A tryptophan, projecting from a helix among mostly nonpolar neighbours, was the most distinctive residue of the site. It belonged to a transposase Tn5 dimerisation domain-containing protein from the Terrabacteria group, and the binder was a 126-residue nanobody.

Target sequence: MRPEQPCSIALETDEWQALAAVHLQTTHLPRTPPSLRDAMRWIGQLGGFLARTGDGDPGVKVLWQGFQRLHNLTIMWRLARGT

Starting nanobody: QVQLQESGGGLVQAGGSLRLSCAASERLDLRYIVGWFRQGPGKEREFAAAISLILDTTYYADSVKGRFTISRDNDKNTVYLQMNSLKPDDTAVYYCAALRLPYGYDYSSPSSYAYWGQGTQVTVSS

Predicted complex (target, then binder):
């Protein structure tokens, strides 16, 4: 199903790298992008989604807030990499 | 820049069905929400239906729930509004619109949408 597809179908490389770095608290990133489901939940967490057991997937407003924050994180990620 | 073009409008008797299409000039990525709005004679433009491409979730105004179905083509350039059990009150110009996260989020508000089609007339006779 679509949730198991790589998040690269919806995110640029710099975006999912910044997202993963913040979520995993490391710059030693996985070689492949996380799933779309994981990425959407992580973006939701940036937007205030608690991601507790049984919470399901984030809604549109939470994703909107999360994408705004991800935009800023991606800017800083690019600066930190010297790109 | 996304350009949207509606088609499929026309004249239909009450109880009938129509299928509207919204063709986008380019592939809409998963961050898009596509909505259908309608404006009846002497009325304000109102929300009818929307689909979130990333959540694969559909939303409907109460006035159309159970009668209208929004869907998308697998090639991702076309969104449909299947309208069943049509009533004279459904007579309106139907507009396709698109917004892209995070530049807007309120799928029921016309002001959240950056891109609009020119509209297609649906007329339901009694």
């Amino acid at each position: 199903m679509r949730p198991e597809q790589p998040c690269s179908i919806a995110l640029e490389t710099d975006e999912w790298q910044a997202l993963a770095a913040v979520h995993l608290q490391t710059t030693h990133l996985p070689r492949t992008p996380p799933s779309l489901r994981d990425a959407m939940r992580w973006i939701g967490q940036l937007g205030g989604f608690l991601a507790r057991t049984g919470d399901g997937d984030p809604g549109v407003k939470v994703l909107w807030q999360g994408f705004q924050r991800l935009h800023n994180l991606t800017i800083m990620w690019r600066l930190a990499r010297g790109t | 820049q996304v350009q949207l073009q509606e088609s499929g409008g026309g004249l239909v008797q009450a109880g009938g069905s129509l299928r509207l299409s919204c063709a986008a000039s380019e592939r809409l990525d998963l961050r898009y929400i596509v909505g259908w709005f309608r404006q009846g004679p002497g009325k304000e433009r109102e929300f009818a239906a929307a689909i979130s491409l990333i959540l694969d979730t559909t939303y409907y105004a109460d006035s159309v729930k159970g009668r209208f179905t929004i869907s998308r083509d697998n090639d991702k350039n076309t969104v449909y509004l299947q309208m069943n059990s049509l009533k004279p009150d459904d007579t309106a110009v139907y507009y396709c619109a698109a917004l892209r996260l995070p530049y807007g989020y309120d799928y029921s508000s016309p002001s959240s949408y950056a891109y609009w089609g020119q509209g297609t007339q649906v007329t339901v006779s009694s």

All structures and outcomes here were computed rather than measured, and remain plausible but untested predictions. Numbering runs sequentially along each chain, not by an antibody scheme, and every replacement was made in the nanobody.

The first design combined S52F and I54F in CDR2, where Ser52 had grazed target Val60 and Ile54 had rested against target Met40. I would call the pair neutral for predicted binding, and the starting nanobody remained the current lead. Phe52 met target Val60 and Leu63, and Phe54 added Leu36, but binder Leu55 left target Gly59, Val60 and Leu63, so gains and losses may have cancelled.

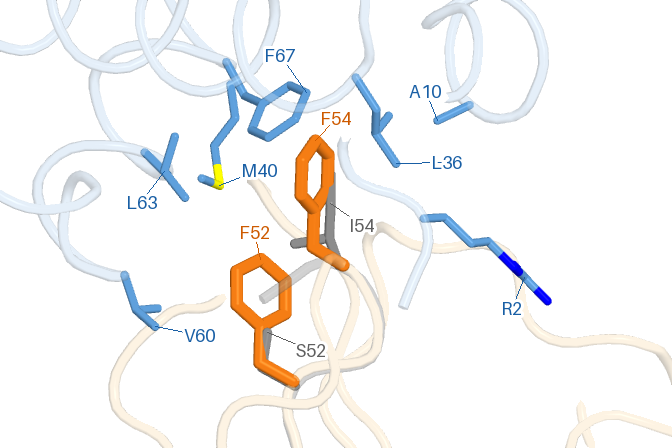
I54F and S52F near target Leu36, Met40, Val60 and Leu63, with old side chains gray, new ones orange and target residues blue. The close-ups each come from a single predicted structure, whose polar contacts are dashed; a bond that most other predictions lack is treated as absent in the text.

L55I altered the leucine lying across target Gly59, Val60 and Leu63. This replacement had little influence on modelled binding and was not retained. Isoleucine kept Gly59 and Val60 while losing Leu63, which suggested that a similarly sized aliphatic group could serve about equally well.

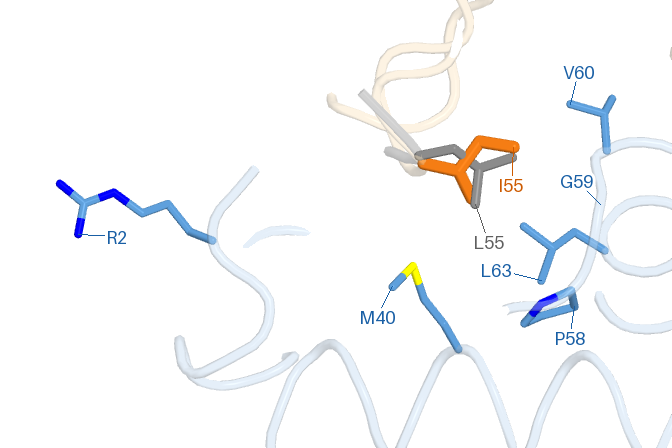
L55I beside target Gly59, Val60 and Leu63.

The next design paired I54L, at the contact with target Met40, with Y103R, at a CDR3 position that had no persistent contact. Together they enhanced predicted affinity, and both entered the current lead. Leu54 reached target Leu36 and Phe67 as well as Met40, while Arg103 found no stable partner. A better nonpolar fit at position 54 was the likelier explanation, although neither replacement was tested alone.

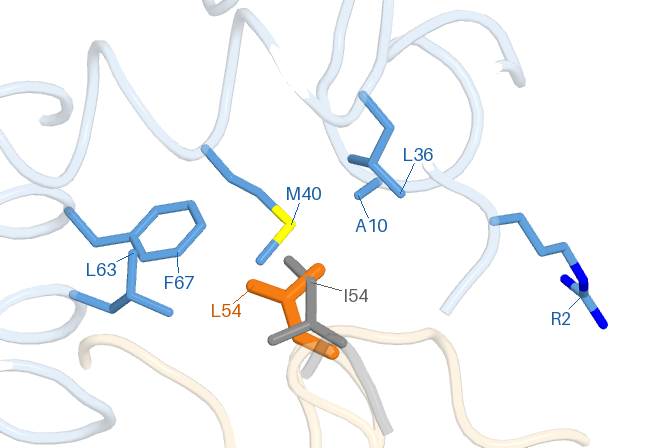
I54L among target Leu36, Met40 and Phe67.

In CDR1, R31L replaced an arginine that formed a salt bridge with target Glu15 and leaned on Phe67. With this replacement, the target was expected to be held far more weakly. No reliable arrangement of the complex emerged, but leucine lacks both the charge and the reach of arginine, so loss of the salt bridge was a plausible cause.

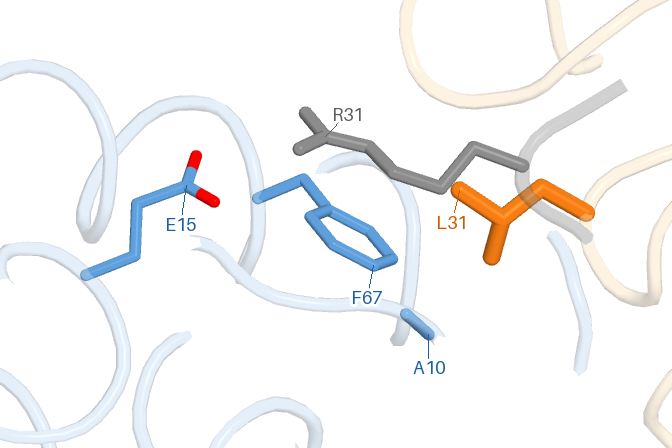
R31L with target Ala10, Glu15 and Phe67.

L55K put a charged side chain where leucine had covered target Gly59, Val60 and Leu63. I would count it a loss for predicted binding. The nanobody could not be placed with confidence; burying an ammonium group against this nonpolar patch would presumably have been costly.

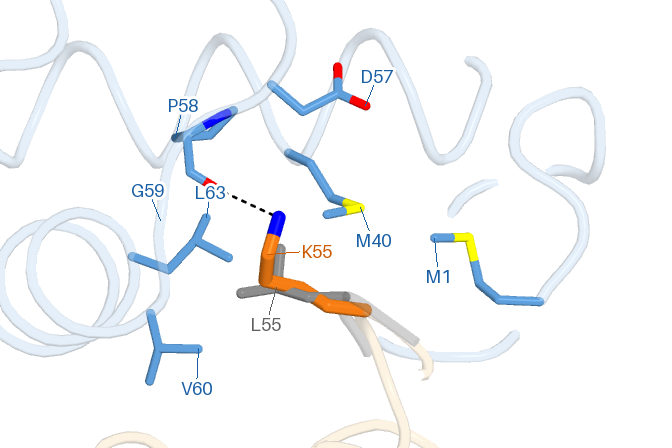
L55K near target Gly59, Val60 and Leu63.

L30G removed the CDR1 side chain that lay against target Ile9 and Ala10. It disfavored binding in the model, and the bound geometry became uncertain. Glycine probably gave up a hydrophobic contact, and may also have loosened the loop carrying binder Arg31.

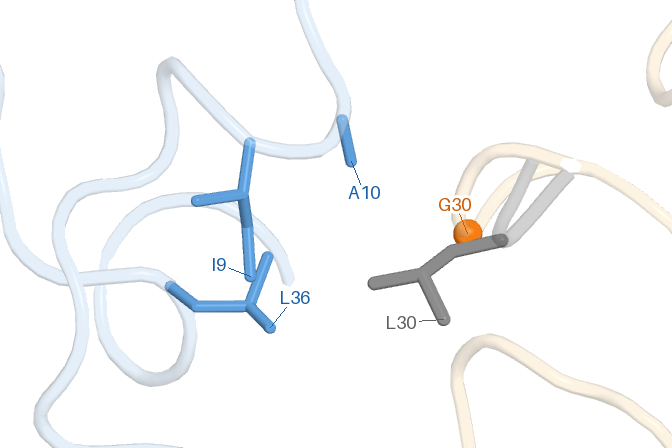
L30G beside target Ile9, Ala10 and Leu36.

S52F was then combined with L101V. Binder Ser52 had no lasting contact in the current lead, whereas Leu101 touched target Trp64 and Phe67. The pair reduced predicted affinity and was set aside. Val101 kept both partners and Phe52 reached target Val60, but binder Ile33 and Leu55 lost Val60. Crowding by the ring or the shorter reach of valine could have been responsible.

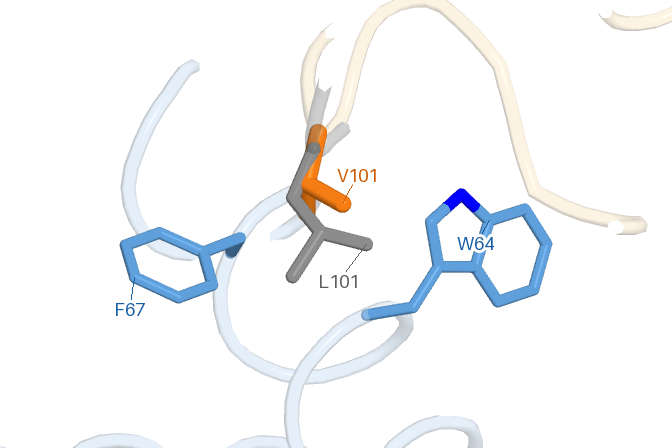
L101V against target Trp64 and Phe67.

Y105G removed a CDR3 ring that had rested on target Trp64. The target was predicted to be held more tightly, and this design became the current lead. Gly105 only brushed Trp64, but binder Ile33 moved onto that tryptophan from target Val60, binder Leu99 joined it, and the Arg103 backbone formed a hydrogen bond to it. Losing the bulky ring apparently let the loop settle around the indole.

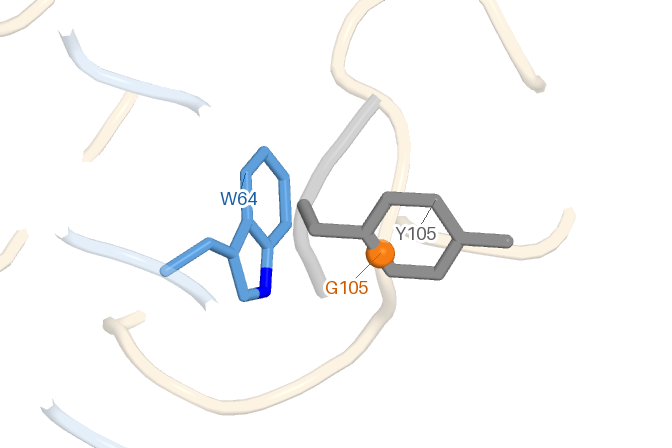
Y105G next to target Trp64.

S52R and P102T came together. Ser52 had lightly touched target Val60, while Pro102 lay against target Phe67 and Gln68 and hydrogen-bonded through its backbone to Trp64. I would call the pair a heavy loss for predicted binding. No dependable structure resulted, leaving two possible causes: a large charged group beside a nonpolar surface, and the loss of proline's restraint on CDR3.

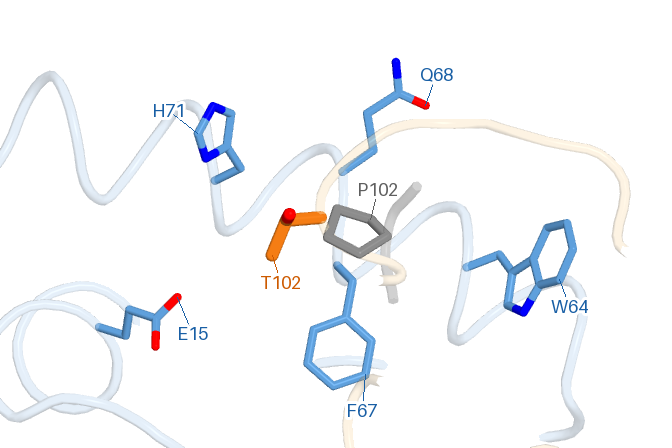
P102T with target Trp64, Phe67 and Gln68.

L55S exchanged the leucine over target Gly59, Val60 and Leu63 for a small polar residue. It strongly disfavored modelled binding. Serine made only a glancing contact with target Met1, and a new hydrogen bond from the binder's Gly104 backbone to target Trp64 seemingly could not make up for the vacated patch.

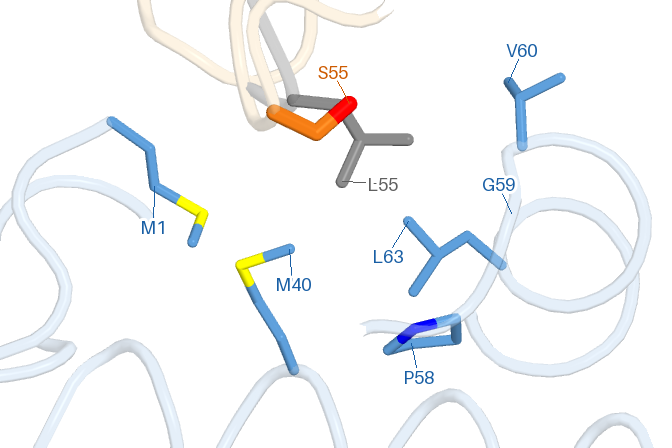
L55S near target Met1, Val60 and Leu63.

R103N changed a residue whose backbone was hydrogen-bonded to target Trp64. The replacement was neutral with respect to predicted affinity, and arginine stayed. Asparagine preserved the bond, as might be expected of a main-chain interaction, while binder Asp56 gained a hydrogen bond to the backbone of target Met1 without evident benefit.

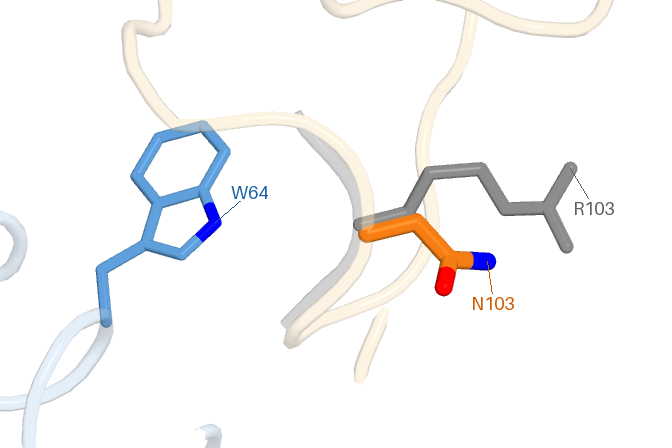
R103N beside target Trp64.

L54F enlarged the side chain seated among target Leu36, Met40 and Phe67. Had it been adopted, the predicted hold on the target would have been much weaker. The model gave no trustworthy binding mode, so the idea that the rigid ring fitted poorly remained an inference.

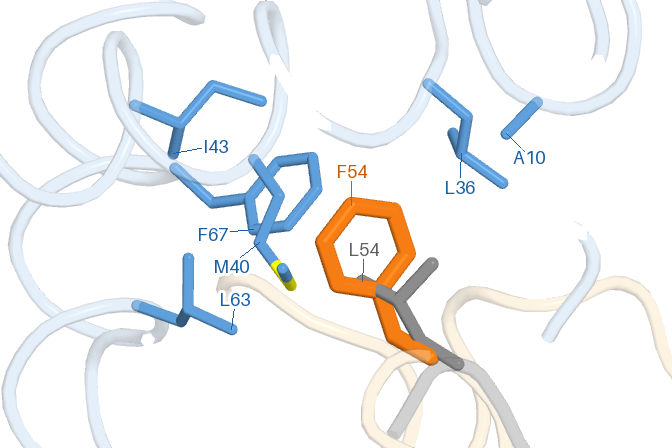
L54F among target Leu36, Met40, Ile43 and Phe67.

D106F replaced a CDR3 aspartate that scarcely reached target Trp64. I would call it a winner for predicted binding, and it joined the current lead. Phe106 lay against target Val60, Lys61 and Trp64. Binder Pro102 gained target His71, and the backbones of Arg103 and Gly105 bonded to target Gln68 and Trp64, respectively. Covering nonpolar surface with a ring probably helped outweigh the loss of the Pro102 hydrogen bond and of Leu55's contact with target Gly59.

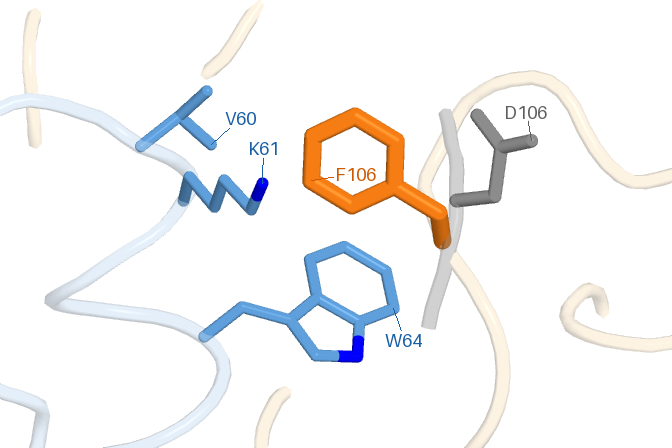
D106F with target Val60, Lys61 and Trp64.

R31K was made alongside Y107I. Arg31 by then bonded to the backbone of target Ala10 besides engaging Glu15 and Phe67, and Tyr107 touched target Val60 and Trp64. The pair sharply reduced predicted affinity and left the complex ill defined. Lysine retained the charge but lacked arginine's hydrogen-bonding geometry, and isoleucine lacked tyrosine's broad face; either difference may have mattered.

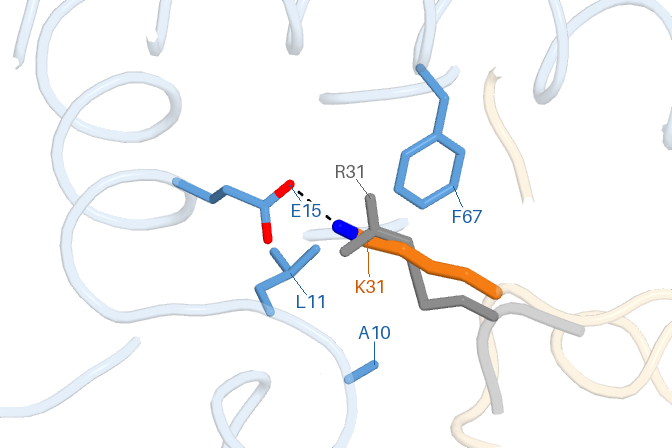
R31K near target Ala10, Glu15 and Phe67.

D56E and L99M lengthened two side chains, Asp56 at the fringe of target Met1 and Leu99 on target Trp64. Together they greatly disfavored computed binding. Glu56 touched Met1 and bonded to its backbone, and Met99 kept Trp64, but binder Leu30 lost target Ala10 and Phe106 lost target Val60. These modest shifts did not readily explain so large a decline.

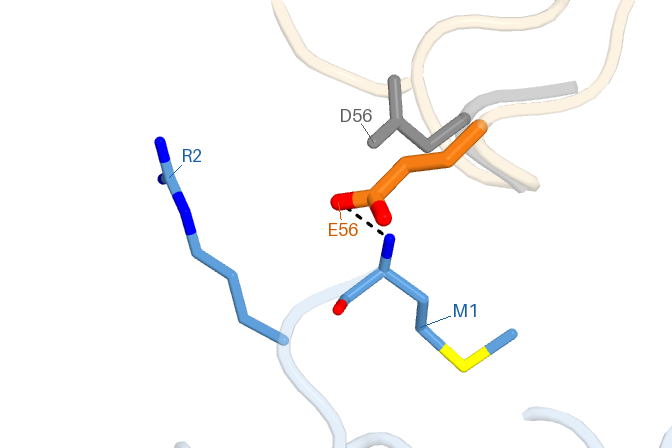
D56E beside target Met1 and Arg2.

L55Y introduced an aromatic residue where leucine contacted target Val60 and Leu63. The target was expected to be held far more weakly as a result. Tyrosine turned instead to target Met1 and Asp57, while binder Leu54 lost target Leu36 and Phe67 and Leu30 lost target Ala10. The ring seemed too large for the patch and appeared to disturb its neighbours.

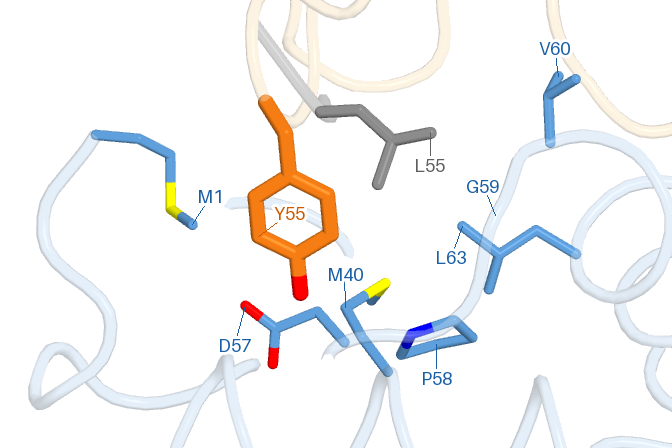
L55Y with target Met1, Asp57, Val60 and Leu63.

L54F was tried in the lead that now carried Phe106, with Leu54 still against target Leu36, Met40 and Phe67. I would judge it a loss for predicted binding. Phenylalanine kept those partners and added target Ala10 and Leu63, so contacts alone did not explain the result; the larger ring may have fitted only with strain.

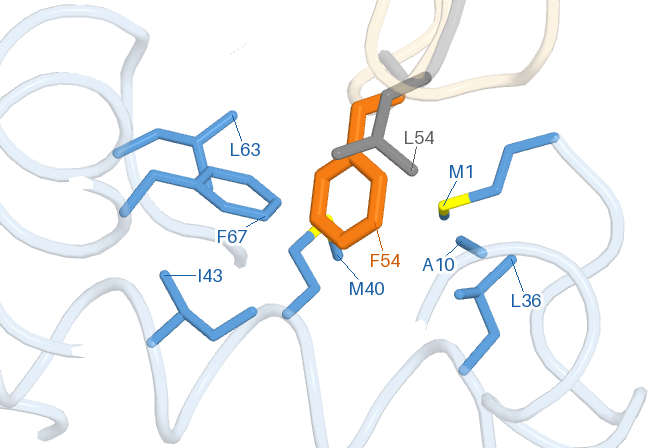
L54F among target Ala10, Leu36, Met40, Leu63 and Phe67.

L55N placed an amide of roughly leucine's size at the contact with target Val60 and Leu63. It strongly disfavored modelled binding. Asparagine touched target Met40 and bonded to the Pro58 backbone, while binder Phe106 lost target Val60 and Trp64. Despite some contacts gained elsewhere, a polar group appeared to be a poor substitute for an aliphatic one.

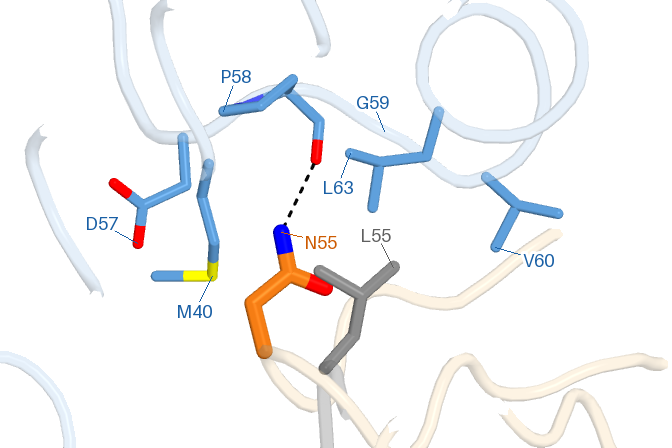
L55N near target Met40, Pro58, Val60 and Leu63.

L30Y was combined with R103N. Leu30 had rested on target Ile9 and Ala10, and the Arg103 backbone had bonded to target Trp64 and Gln68. The pair greatly reduced predicted affinity. Tyr30 kept Ile9 but traded Ala10 for contact and a hydrogen bond with target Arg2; Asn103 held Trp64 but lost Gln68, and binder Phe106 left target Val60. Tyrosine was the likelier cause, although R103N had been neutral only in an earlier lead.

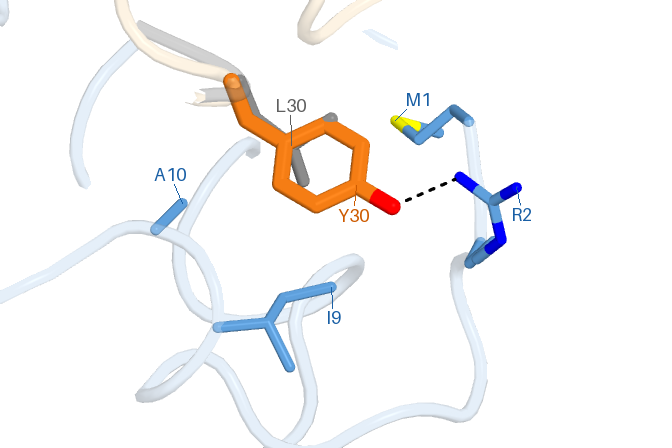
L30Y beside target Arg2, Ile9 and Ala10.

The best design overall carried I54L, Y103R, Y105G and D106F. It was predicted to bind far better than the starting nanobody, through a confidently modelled interface.

Final nanobody: QVQLQESGGGLVQAGGSLRLSCAASERLDLRYIVGWFRQGPGKEREFAAAISLLLDTTYYADSVKGRFTISRDNDKNTVYLQMNSLKPDDTAVYYCAALRLPRGGFYSSPSSYAYWGQGTQVTVSS

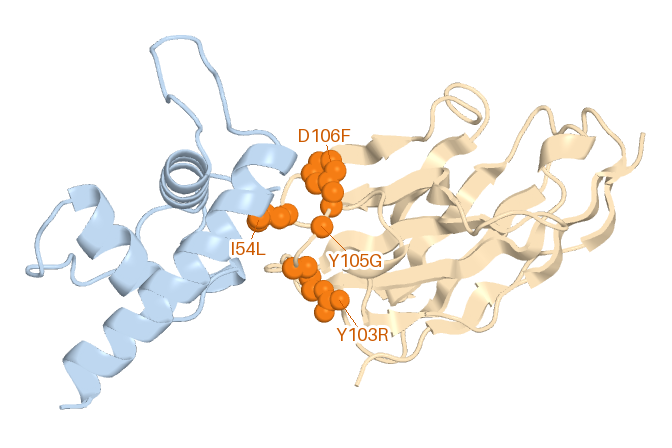
The whole final complex, with the target pale blue, the binder pale orange and side chains that differ from the start as orange spheres.

Taken together, the predictions favored a binder that surrounded target Trp64. Binder Ile33, Leu99, Leu101, Phe106 and Tyr107 supplied nonpolar surface, the backbones at 103 and 105 supplied hydrogen bonds, and Pro102 lay along target Phe67, Gln68 and His71. Glycine at 105 and phenylalanine at 106 had the clearest individual support. In CDR2, the model preferred medium aliphatic side chains: leucine at 54 for target Leu36, Met40 and Phe67, and leucine or isoleucine at 55 for the patch around target Val60. In CDR1, it favored Leu30 against target Ile9 and Ala10, and Arg31 paired with target Glu15. It disfavored polar or charged residues at 55, aromatic rings in place of either CDR2 leucine, and removal of the Leu30 side chain or the Arg31 salt bridge. New hydrogen bonds to the target's amino terminus were never accompanied by a predicted gain.